The target is a DUF35 domain-containing protein from Actinomycetes.

Target sequence: MTSTSAEPDLYSIDDVGVPTLFGARDTAGNISFPYQTYGSVFNGDHGAFLTRTPLCGVGTVTAATTVFHRSNDGTPTPVRVASIALEEGPLIRAVLADGSAARPGDTVTATTVEIRRDGNTVRELRFALADSKEDA

Starting binder sequence: SKSKSIIDFRQFVQLLTQFLNMFLSKKEIIEMAEELLENVGDADALEKILDKYMMFYDDEDYKELIKEFKNNYKKDPESIKEMLQEMIKWYRQ

Every structure and every binding outcome described here was computed, and none was measured in a laboratory.

What does a variant with Met22Ile, Met83Tyr and Trp90Phe do to binding? In the starting binder, Met22 sits in a loop against the target's Ala94 and Val95. On helix 5, Met83 only grazes the target's Tyr38, while Trp90 rests on its Tyr35, Gln36 and Tyr38. The prediction is that the trio strengthens binding, and by a large margin. Ile22 now meets Val95 and Glu124, Tyr83 makes full contact with Tyr38, and Phe90 keeps Gln36 and Tyr38 but leaves Tyr35. The whole binder also shifts, so the credit cannot be divided. One plausible contributor is the new aromatic ring at 83, a natural partner for an aromatic tyrosine. All three replacements enter the working design.

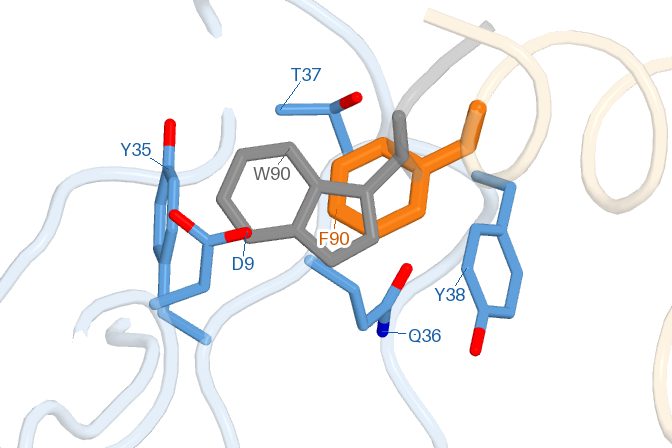
Trp90Phe, with the old side chain in gray, the new one in orange and the target's residues, among them Gln36 and Tyr38, in blue. The close-ups each come from a single predicted structure, whose polar contacts are dashed; a bond that most other predictions lack is treated as absent in the text.

Could Asn21Thr and Phe90His weaken the interaction with the target? Asn21, in the loop after helix 1, hydrogen-bonds to the target's Glu7 and packs against it. Phe90 covers the target's Gln36 and Tyr38. Yes, the pair likely weakens it, and severely. The model no longer settles on a reliable placement, so there are no new contacts to read. Histidine is more polar than phenylalanine, which may suit the surface around Tyr38 poorly, but the loss belongs to the pair. The working design stays as it was.

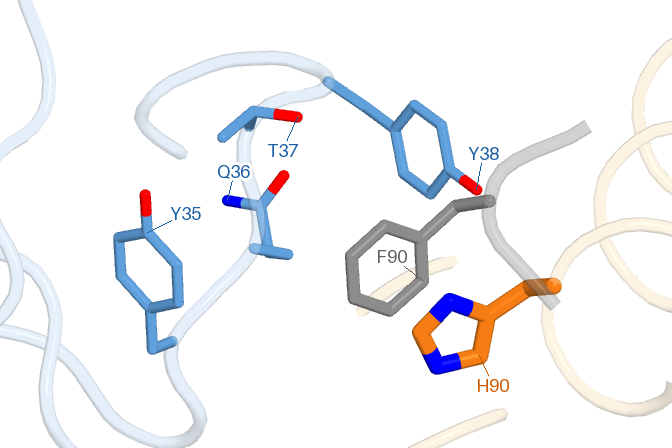
Phe90His beside the target's Gln36 and Tyr38.

Would Phe19Ile together with Phe90Tyr be a gain or a loss for binding to the target? Phe19, on helix 1, reaches the target's Val81, Arg93, Ala94 and Val95, and Phe90 is again the residue over Gln36 and Tyr38. A loss, by the prediction, though not an extreme one. Tyr90 keeps both of its predecessor's contacts, whereas Ile19 keeps only Arg93. That suggests the smaller side chain at 19 covers too little, although the added hydroxyl at 90 could also cost something. Neither replacement is kept.

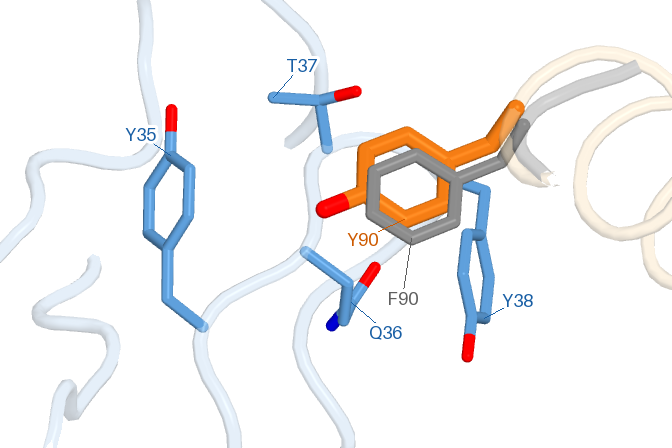
Phe90Tyr beside the target's Gln36 and Tyr38.

Does the Val13Leu and Leu15Ala variant hold on to the target more tightly? Both positions are on helix 1, where Val13 touches the target's Tyr38 and Leu15 lies against its Arg93. Seemingly not; its predicted grip loosens a great deal. Leu13 finds no lasting contact, and Ala15 merely skims Arg93. Alanine is probably too small to replace leucine's cover there, but with both positions altered the blame stays shared. The working design is unchanged.

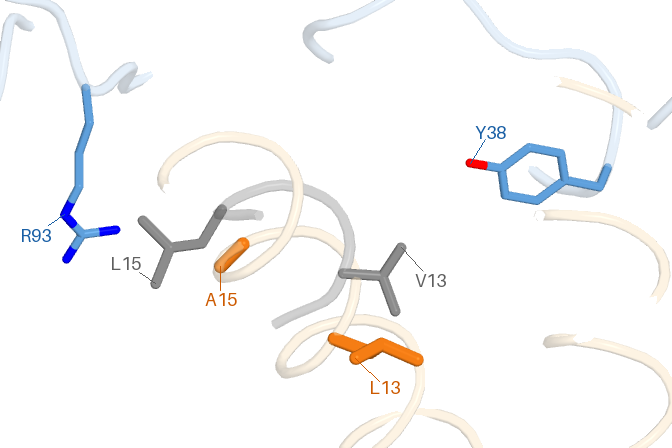
Leu15Ala and Val13Leu, with the target's Tyr38 and Arg93.

Is the combination of Phe19Leu and Met87Ala an upgrade over the working design for binding? Phe19 spans Val81, Arg93, Ala94 and Val95 of the target, and Met87, on helix 5, packs against its Tyr38. No, it is predicted to be a downgrade, and a large one. Leu19 retains only Arg93, and Ala87 has no steady partner at all. Both positions trade a larger nonpolar side chain for a smaller one, which probably leaves target surface uncovered. Both are set aside.

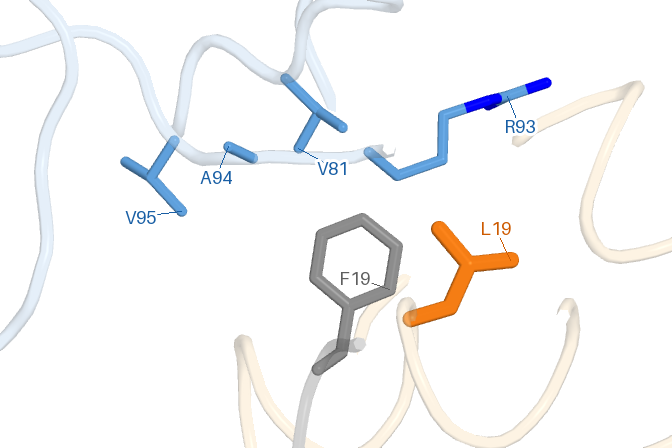
Phe19Leu near the target's Val81, Arg93, Ala94 and Val95.

What are Phe19Leu and Tyr57Asp likely to do to binding? Phe19 has the same four neighbors as before. Tyr57, in a loop, packs on the target's Val67 and hydrogen-bonds to its Arg93. The pair is likely to diminish binding, with a large predicted drop. Leu19 again keeps Arg93 alone, and Asp57 makes no steady contact. An acid might be expected to attract a positively charged arginine, yet here opposite charge does not appear to make up for the lost aromatic ring. The working design carries on without them.

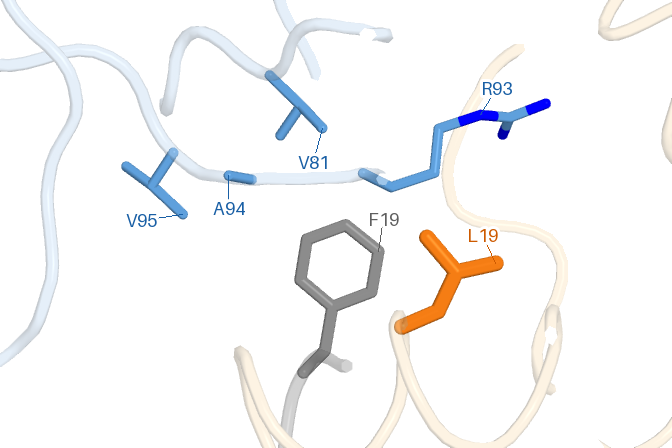
Phe19Leu near the target's Val81, Arg93, Ala94 and Val95, from the variant that also carries Tyr57Asp.

What do Phe23Gly and Tyr91Leu do to binding? Phe23, in the loop after helix 1, sits among the target's Val67, His69, Val79 and Val81. Tyr91, near the end of helix 5, packs on and hydrogen-bonds to its Tyr38. Together they are predicted to weaken binding severely, and no dependable pose emerges. Glycine has no side chain to offer that largely nonpolar group, which may be much of the problem, though leucine also removes an aromatic ring at 91. Neither goes forward.

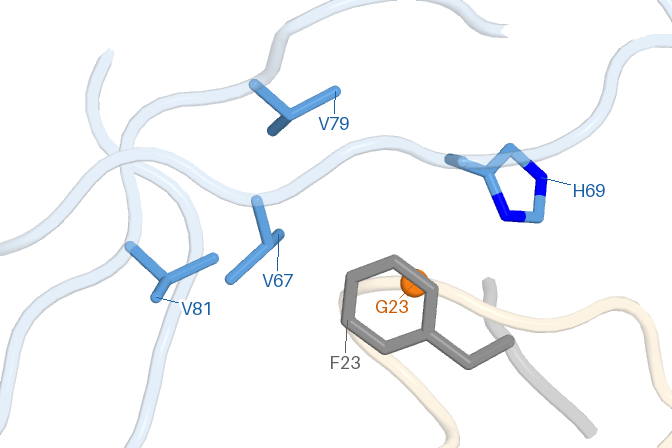
Phe23Gly near the target's Val67, His69, Val79 and Val81.

Could Glu86Asp and Tyr91Phe weaken the interaction with the target? On helix 5, Glu86 packs against the target's Tyr38, the same residue that Tyr91 both packs on and hydrogen-bonds to. Unlikely; the prediction is that they strengthen it, clearly if not enormously. Asp86 and Phe91 both stay against Tyr38, but the hydrogen bond goes, as do Val13's contact with Tyr38 and a salt bridge from Lys26 to the target's Asp9. The contacts therefore do not explain the gain. Both replacements join the working design.

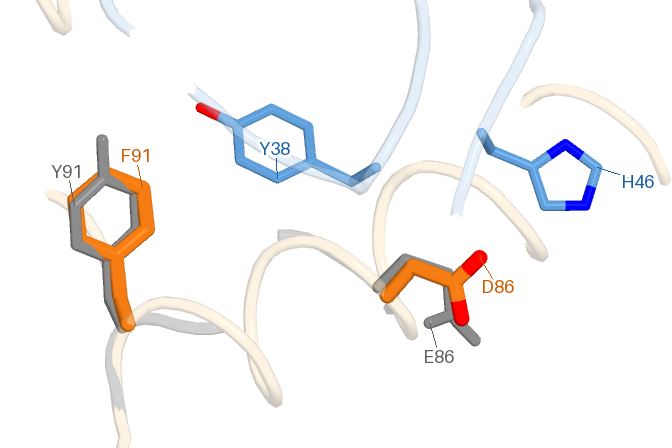
Tyr91Phe and Glu86Asp, with the target's Tyr38 and His46.

Would Thr17Asn with Phe56Tyr be a gain or a loss for binding to the target? Thr17, on helix 1, lightly brushes the target's Leu10, Pro34 and Tyr38, and Phe56, in a loop, does the same to its Val67. A loss, and a large one by the prediction. Curiously, both new residues make firmer contacts, Asn17 with Pro34 and Tyr56 with His69. But the binder shifts, and elsewhere Leu15 lets go of Arg93 while Gln18 loses its hydrogen bond to Arg93's backbone. The likeliest reading is that local gains come at the expense of better contacts. The working design stands.

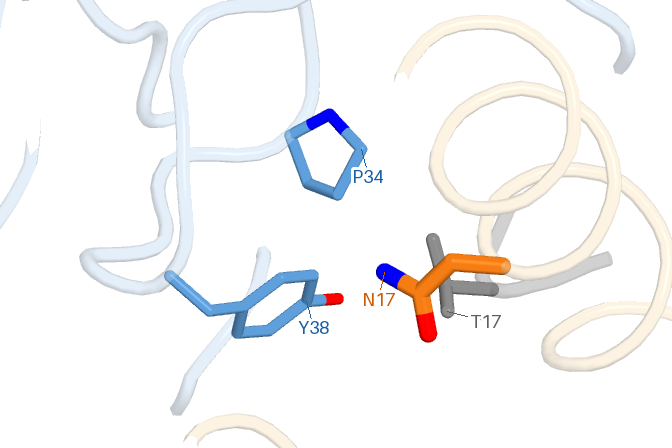
Thr17Asn beside the target's Pro34 and Tyr38.

Does the Asp86Leu and Phe90Thr variant hold on to the target more tightly? Asp86 packs on the target's Tyr38, and Phe90 on its Gln36 and Tyr38. Seemingly not; the predicted grip loosens drastically, and the model finds no trustworthy arrangement. Threonine is smaller and more polar than phenylalanine, so it probably covers Tyr38 poorly, while leucine gives up the acid's charge. Which matters more cannot be told from the pair, and neither is adopted.

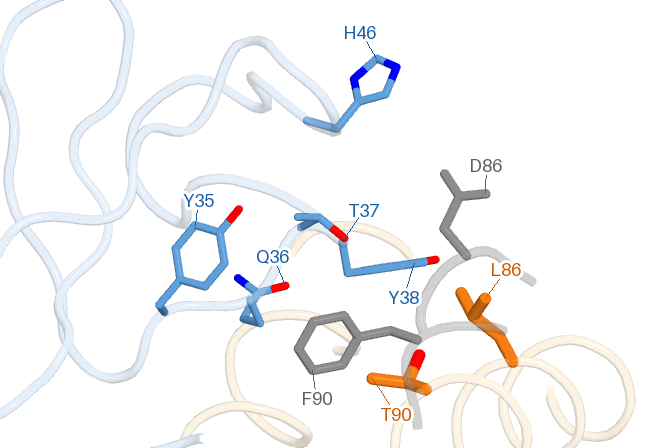
Phe90Thr and Asp86Leu around the target's Gln36 and Tyr38.

Is the variant with Thr17Met and Met87Gln an upgrade over the working design for binding? Thr17 still only skims Leu10, Pro34 and Tyr38 of the target, and Met87 packs on that same Tyr38. No, it is expected to be a marked downgrade, again without a pose that can be relied on. Glutamine brings polarity where methionine offered a nonpolar surface to Tyr38, a plausible cost, though the bulkier residue at 17 may be equally at fault. The working design remains in place.

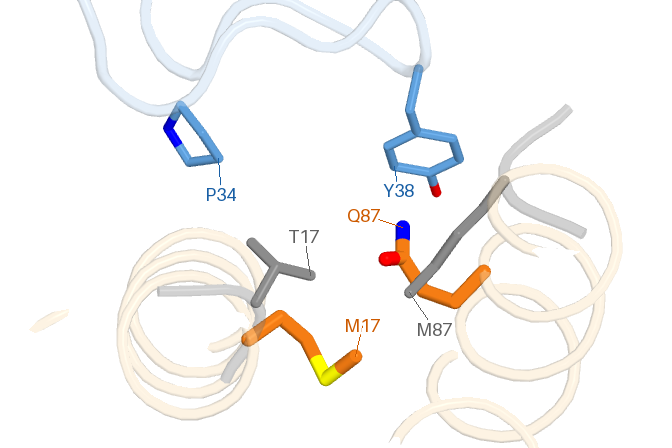
Thr17Met and Met87Gln, with the target's Pro34 and Tyr38.

What are Lys2Ile and Gln14Asn likely to do to binding? Lys2, in the loop at the binder's start, has no steady contact with the target. Gln14, on helix 1, packs on the target's Phe33 and Val41. They are likely to enhance it, a clear predicted improvement. Ile2 now packs on Asn43 and Gly44, while Asn14 keeps Val41 and hydrogen-bonds to the backbone of Phe33. Nearby, Ile7 gains Val41 and Asn43, and Arg10 gains a hydrogen bond to Asn43's backbone. A nonpolar residue in place of an idle charged one may help anchor this end, but the two share the credit. Both are carried forward.

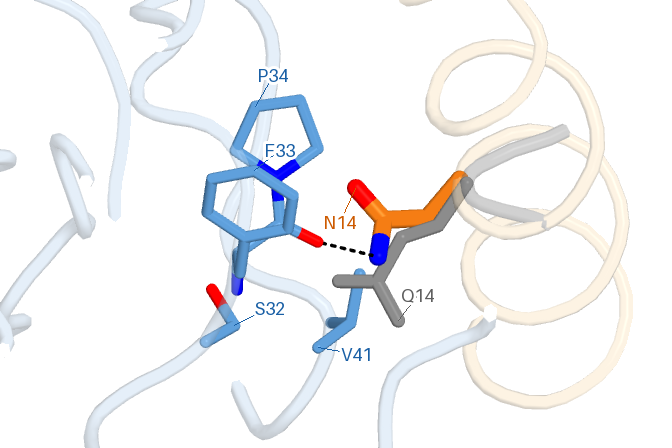
Gln14Asn near the target's Phe33 and Val41.

What does combining Ile2Leu with Tyr57His do to binding? Ile2 packs on the target's Asn43 and Gly44. Tyr57 now lies against its Thr65, Val67, Val81 and Arg93. The pair is predicted to weaken binding, plainly rather than drastically. Leu2 holds the same two residues, but His57 holds none, and Ile7 loses Val41 and Asn43. The contacts point toward 57, where histidine is smaller and lacks tyrosine's hydroxyl, without proving that 2 is blameless. Ile2 and Tyr57 stay.

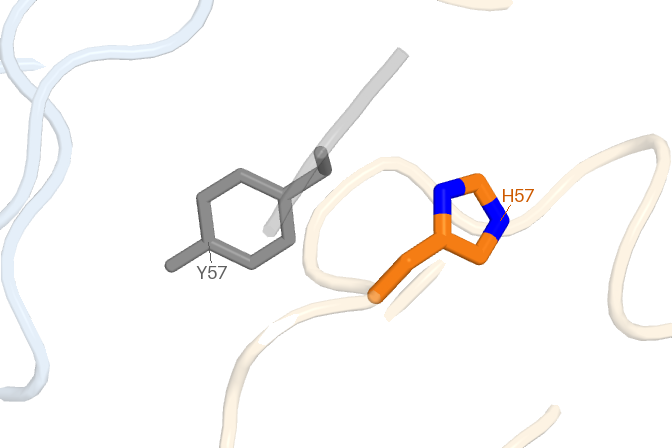
Tyr57His, with the old binder laid onto the new pose and no target residue close enough to be drawn.

Could Ile22Met and Asp86Glu weaken the interaction with the target? Ile22 packs on the target's Val95, and its backbone hydrogen-bonds to His69. Asp86 packs on Tyr38. Yes, they likely weaken it, and by a lot. Yet Met22 touches more of the target than Ile22 did, adding Val81, Arg93 and Ala94 to Val95, and Glu86 stays on Tyr38. The backbone hydrogen bond at 22 does disappear, but that alone hardly accounts for so large a drop. The working design keeps Ile22 and Asp86.

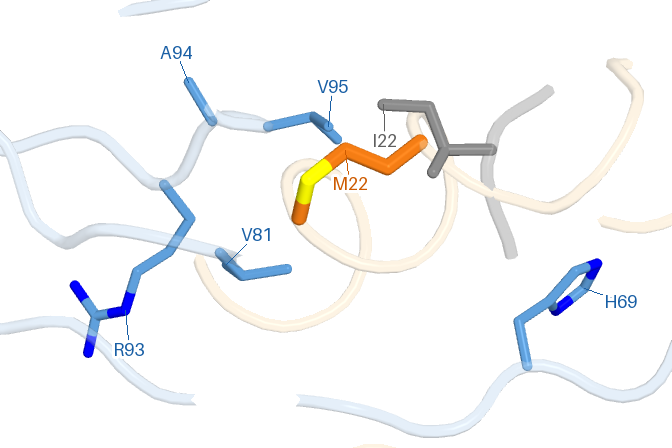
Ile22Met near the target's His69, Val81, Arg93 and Val95.

Would Ile2Asn, Asn14Tyr and Gln18Asp be a gain or a loss for binding to the target? Ile2 packs on the target's Asn43 and Gly44. Asn14 packs on Val41 and hydrogen-bonds to Phe33's backbone. Gln18, further along helix 1, hydrogen-bonds to the backbones of Phe33 and Arg93 and packs on Phe33 and Ile92. A loss, predicted to be large, with no credible pose left. Replacing two amide side chains that hydrogen-bond to the target's backbone is a likely cause, but three simultaneous changes hide the main culprit. None is retained.

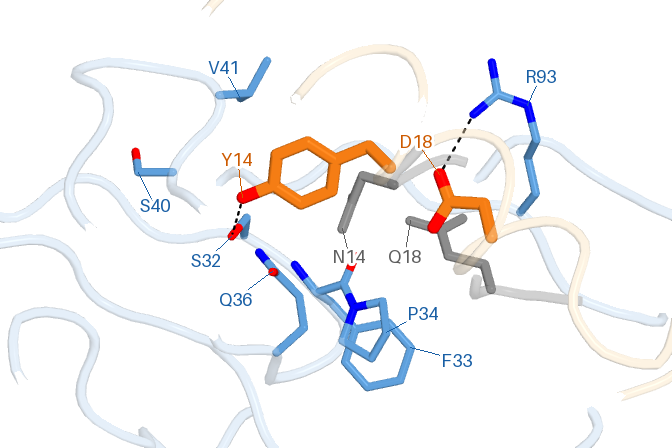
Asn14Tyr and Gln18Asp, with the target's Phe33, Val41 and Arg93.

Does the Tyr83Met and Phe91Tyr variant hold on to the target more tightly? Both replacements restore the starting binder's residues on helix 5. Tyr83 packs on the target's Tyr38 and Gly39, and Phe91 on Tyr38. Seemingly not; its grip is predicted to loosen greatly. Met83 has no steady contact, Tyr91 just grazes Tyr38, and the binder shifts, with Ile2 and Ile7 losing contacts at the far end of the chain. Losing the aromatic ring at 83 probably hurts, though 91 changes too. The working design keeps Tyr83 and Phe91.

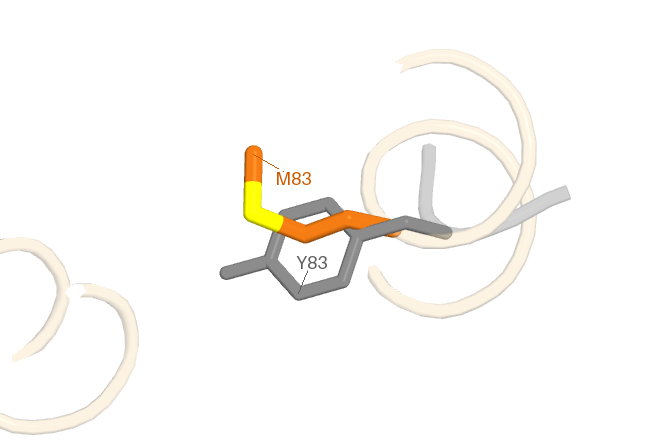
Tyr83Met, with the old binder laid onto the new pose and no target residue close enough to be drawn.

Is the pairing of Arg10Thr and Gln11Leu an upgrade over the working design for binding? On helix 1, Arg10 packs on the target's Gly39 and Val41 and hydrogen-bonds to the backbones of Ser40 and Asn43. Gln11 packs on Val41 and hydrogen-bonds to its backbone. No, it is a predicted downgrade, of moderate size. Thr10 packs on Tyr38 and Val41, and Leu11 on Val41, but all those hydrogen bonds are gone, which is the likely cost. The binder also shifts, and Ile2 loses Asn43 and Gly44. Arg10 and Gln11 remain.

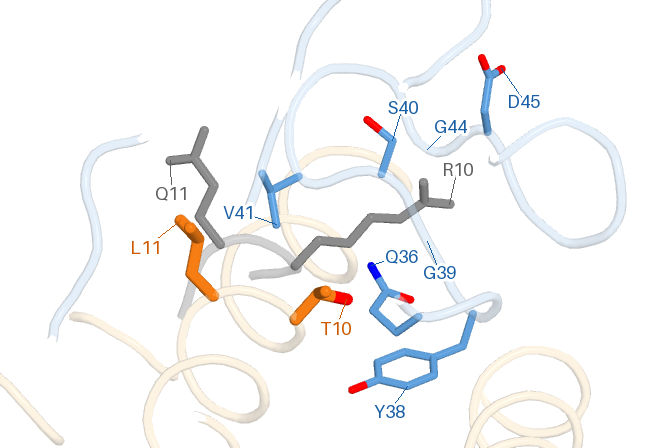
Arg10Thr and Gln11Leu, with the target's Tyr38, Gly39, Ser40 and Val41.

What are Leu15Val and Tyr57Phe likely to do to binding? Leu15 packs on the target's Arg93, and Tyr57 on its Thr65, Val67, Val81 and Arg93. They are likely to diminish it, a plain predicted loss. Val15 still packs on Arg93, but Phe57 only brushes it, and the salt bridge from the binder's Asp59 to Arg93 disappears. Phenylalanine differs from tyrosine only by lacking the hydroxyl, so that group may matter at 57, though the smaller residue at 15 could contribute. Neither is taken up.

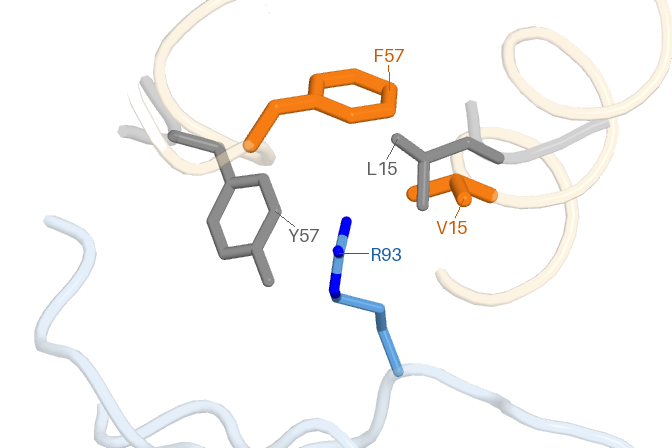
Tyr57Phe and Leu15Val near the target's Arg93, with the old binder laid onto the new pose.

The best design overall is therefore the one that carries Lys2Ile, Gln14Asn, Met22Ile, Met83Tyr, Glu86Asp, Trp90Phe and Tyr91Phe, and it is predicted to bind far better than the starting binder.

Final binder sequence: SISKSIIDFRQFVNLLTQFLNIFLSKKEIIEMAEELLENVGDADALEKILDKYMMFYDDEDYKELIKEFKNNYKKDPESIKEYLQDMIKFFRQ

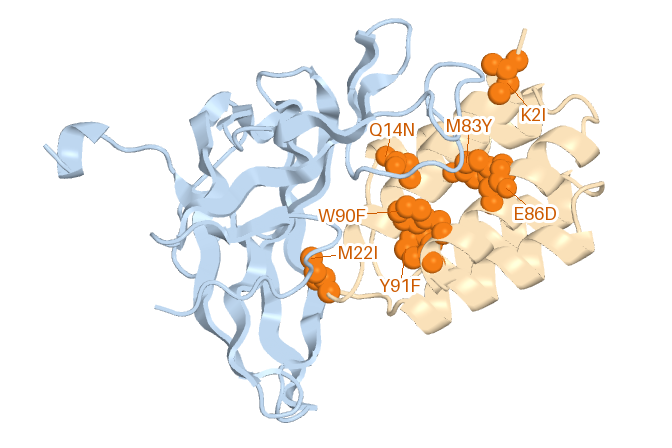
The whole final complex, with the target in pale blue, the binder in pale orange and the side chains that differ from the start as orange spheres.

So what does this target want from a binder? Around its Tyr38, the predictions favor a mostly nonpolar, aromatic helix 5: Tyr83, Met87, Phe90 and Phe91, with the short acid Asp86 among them. Small or more polar replacements at 87 and 90 are best avoided, since every variant carrying one is predicted to lose.

Against the target's Val67, Val81 and Arg93, they favor large aromatic residues at 19, 23 and 57. Isoleucine and leucine both fall short at 19, and at 57 tyrosine is preferred to aspartate, histidine and even phenylalanine. Leucine at 15 and isoleucine at 22 complete this side, though the contacts do not say why isoleucine suits 22 better than methionine.

Along the target's stretch from Phe33 to Gly44, they favor side chains that can hydrogen-bond to its backbone, namely Arg10, Gln11, Asn14 and Gln18, with nonpolar Ile2 and Ile7 at the end. Thr17 touches little, yet both variants that replace it lose, so it is safer left alone.

Every one of these lessons comes from replacements made in company, so each is a preference to test one position at a time. A new contact is also no guarantee: some variants gain contacts where they are changed and are still predicted to bind worse.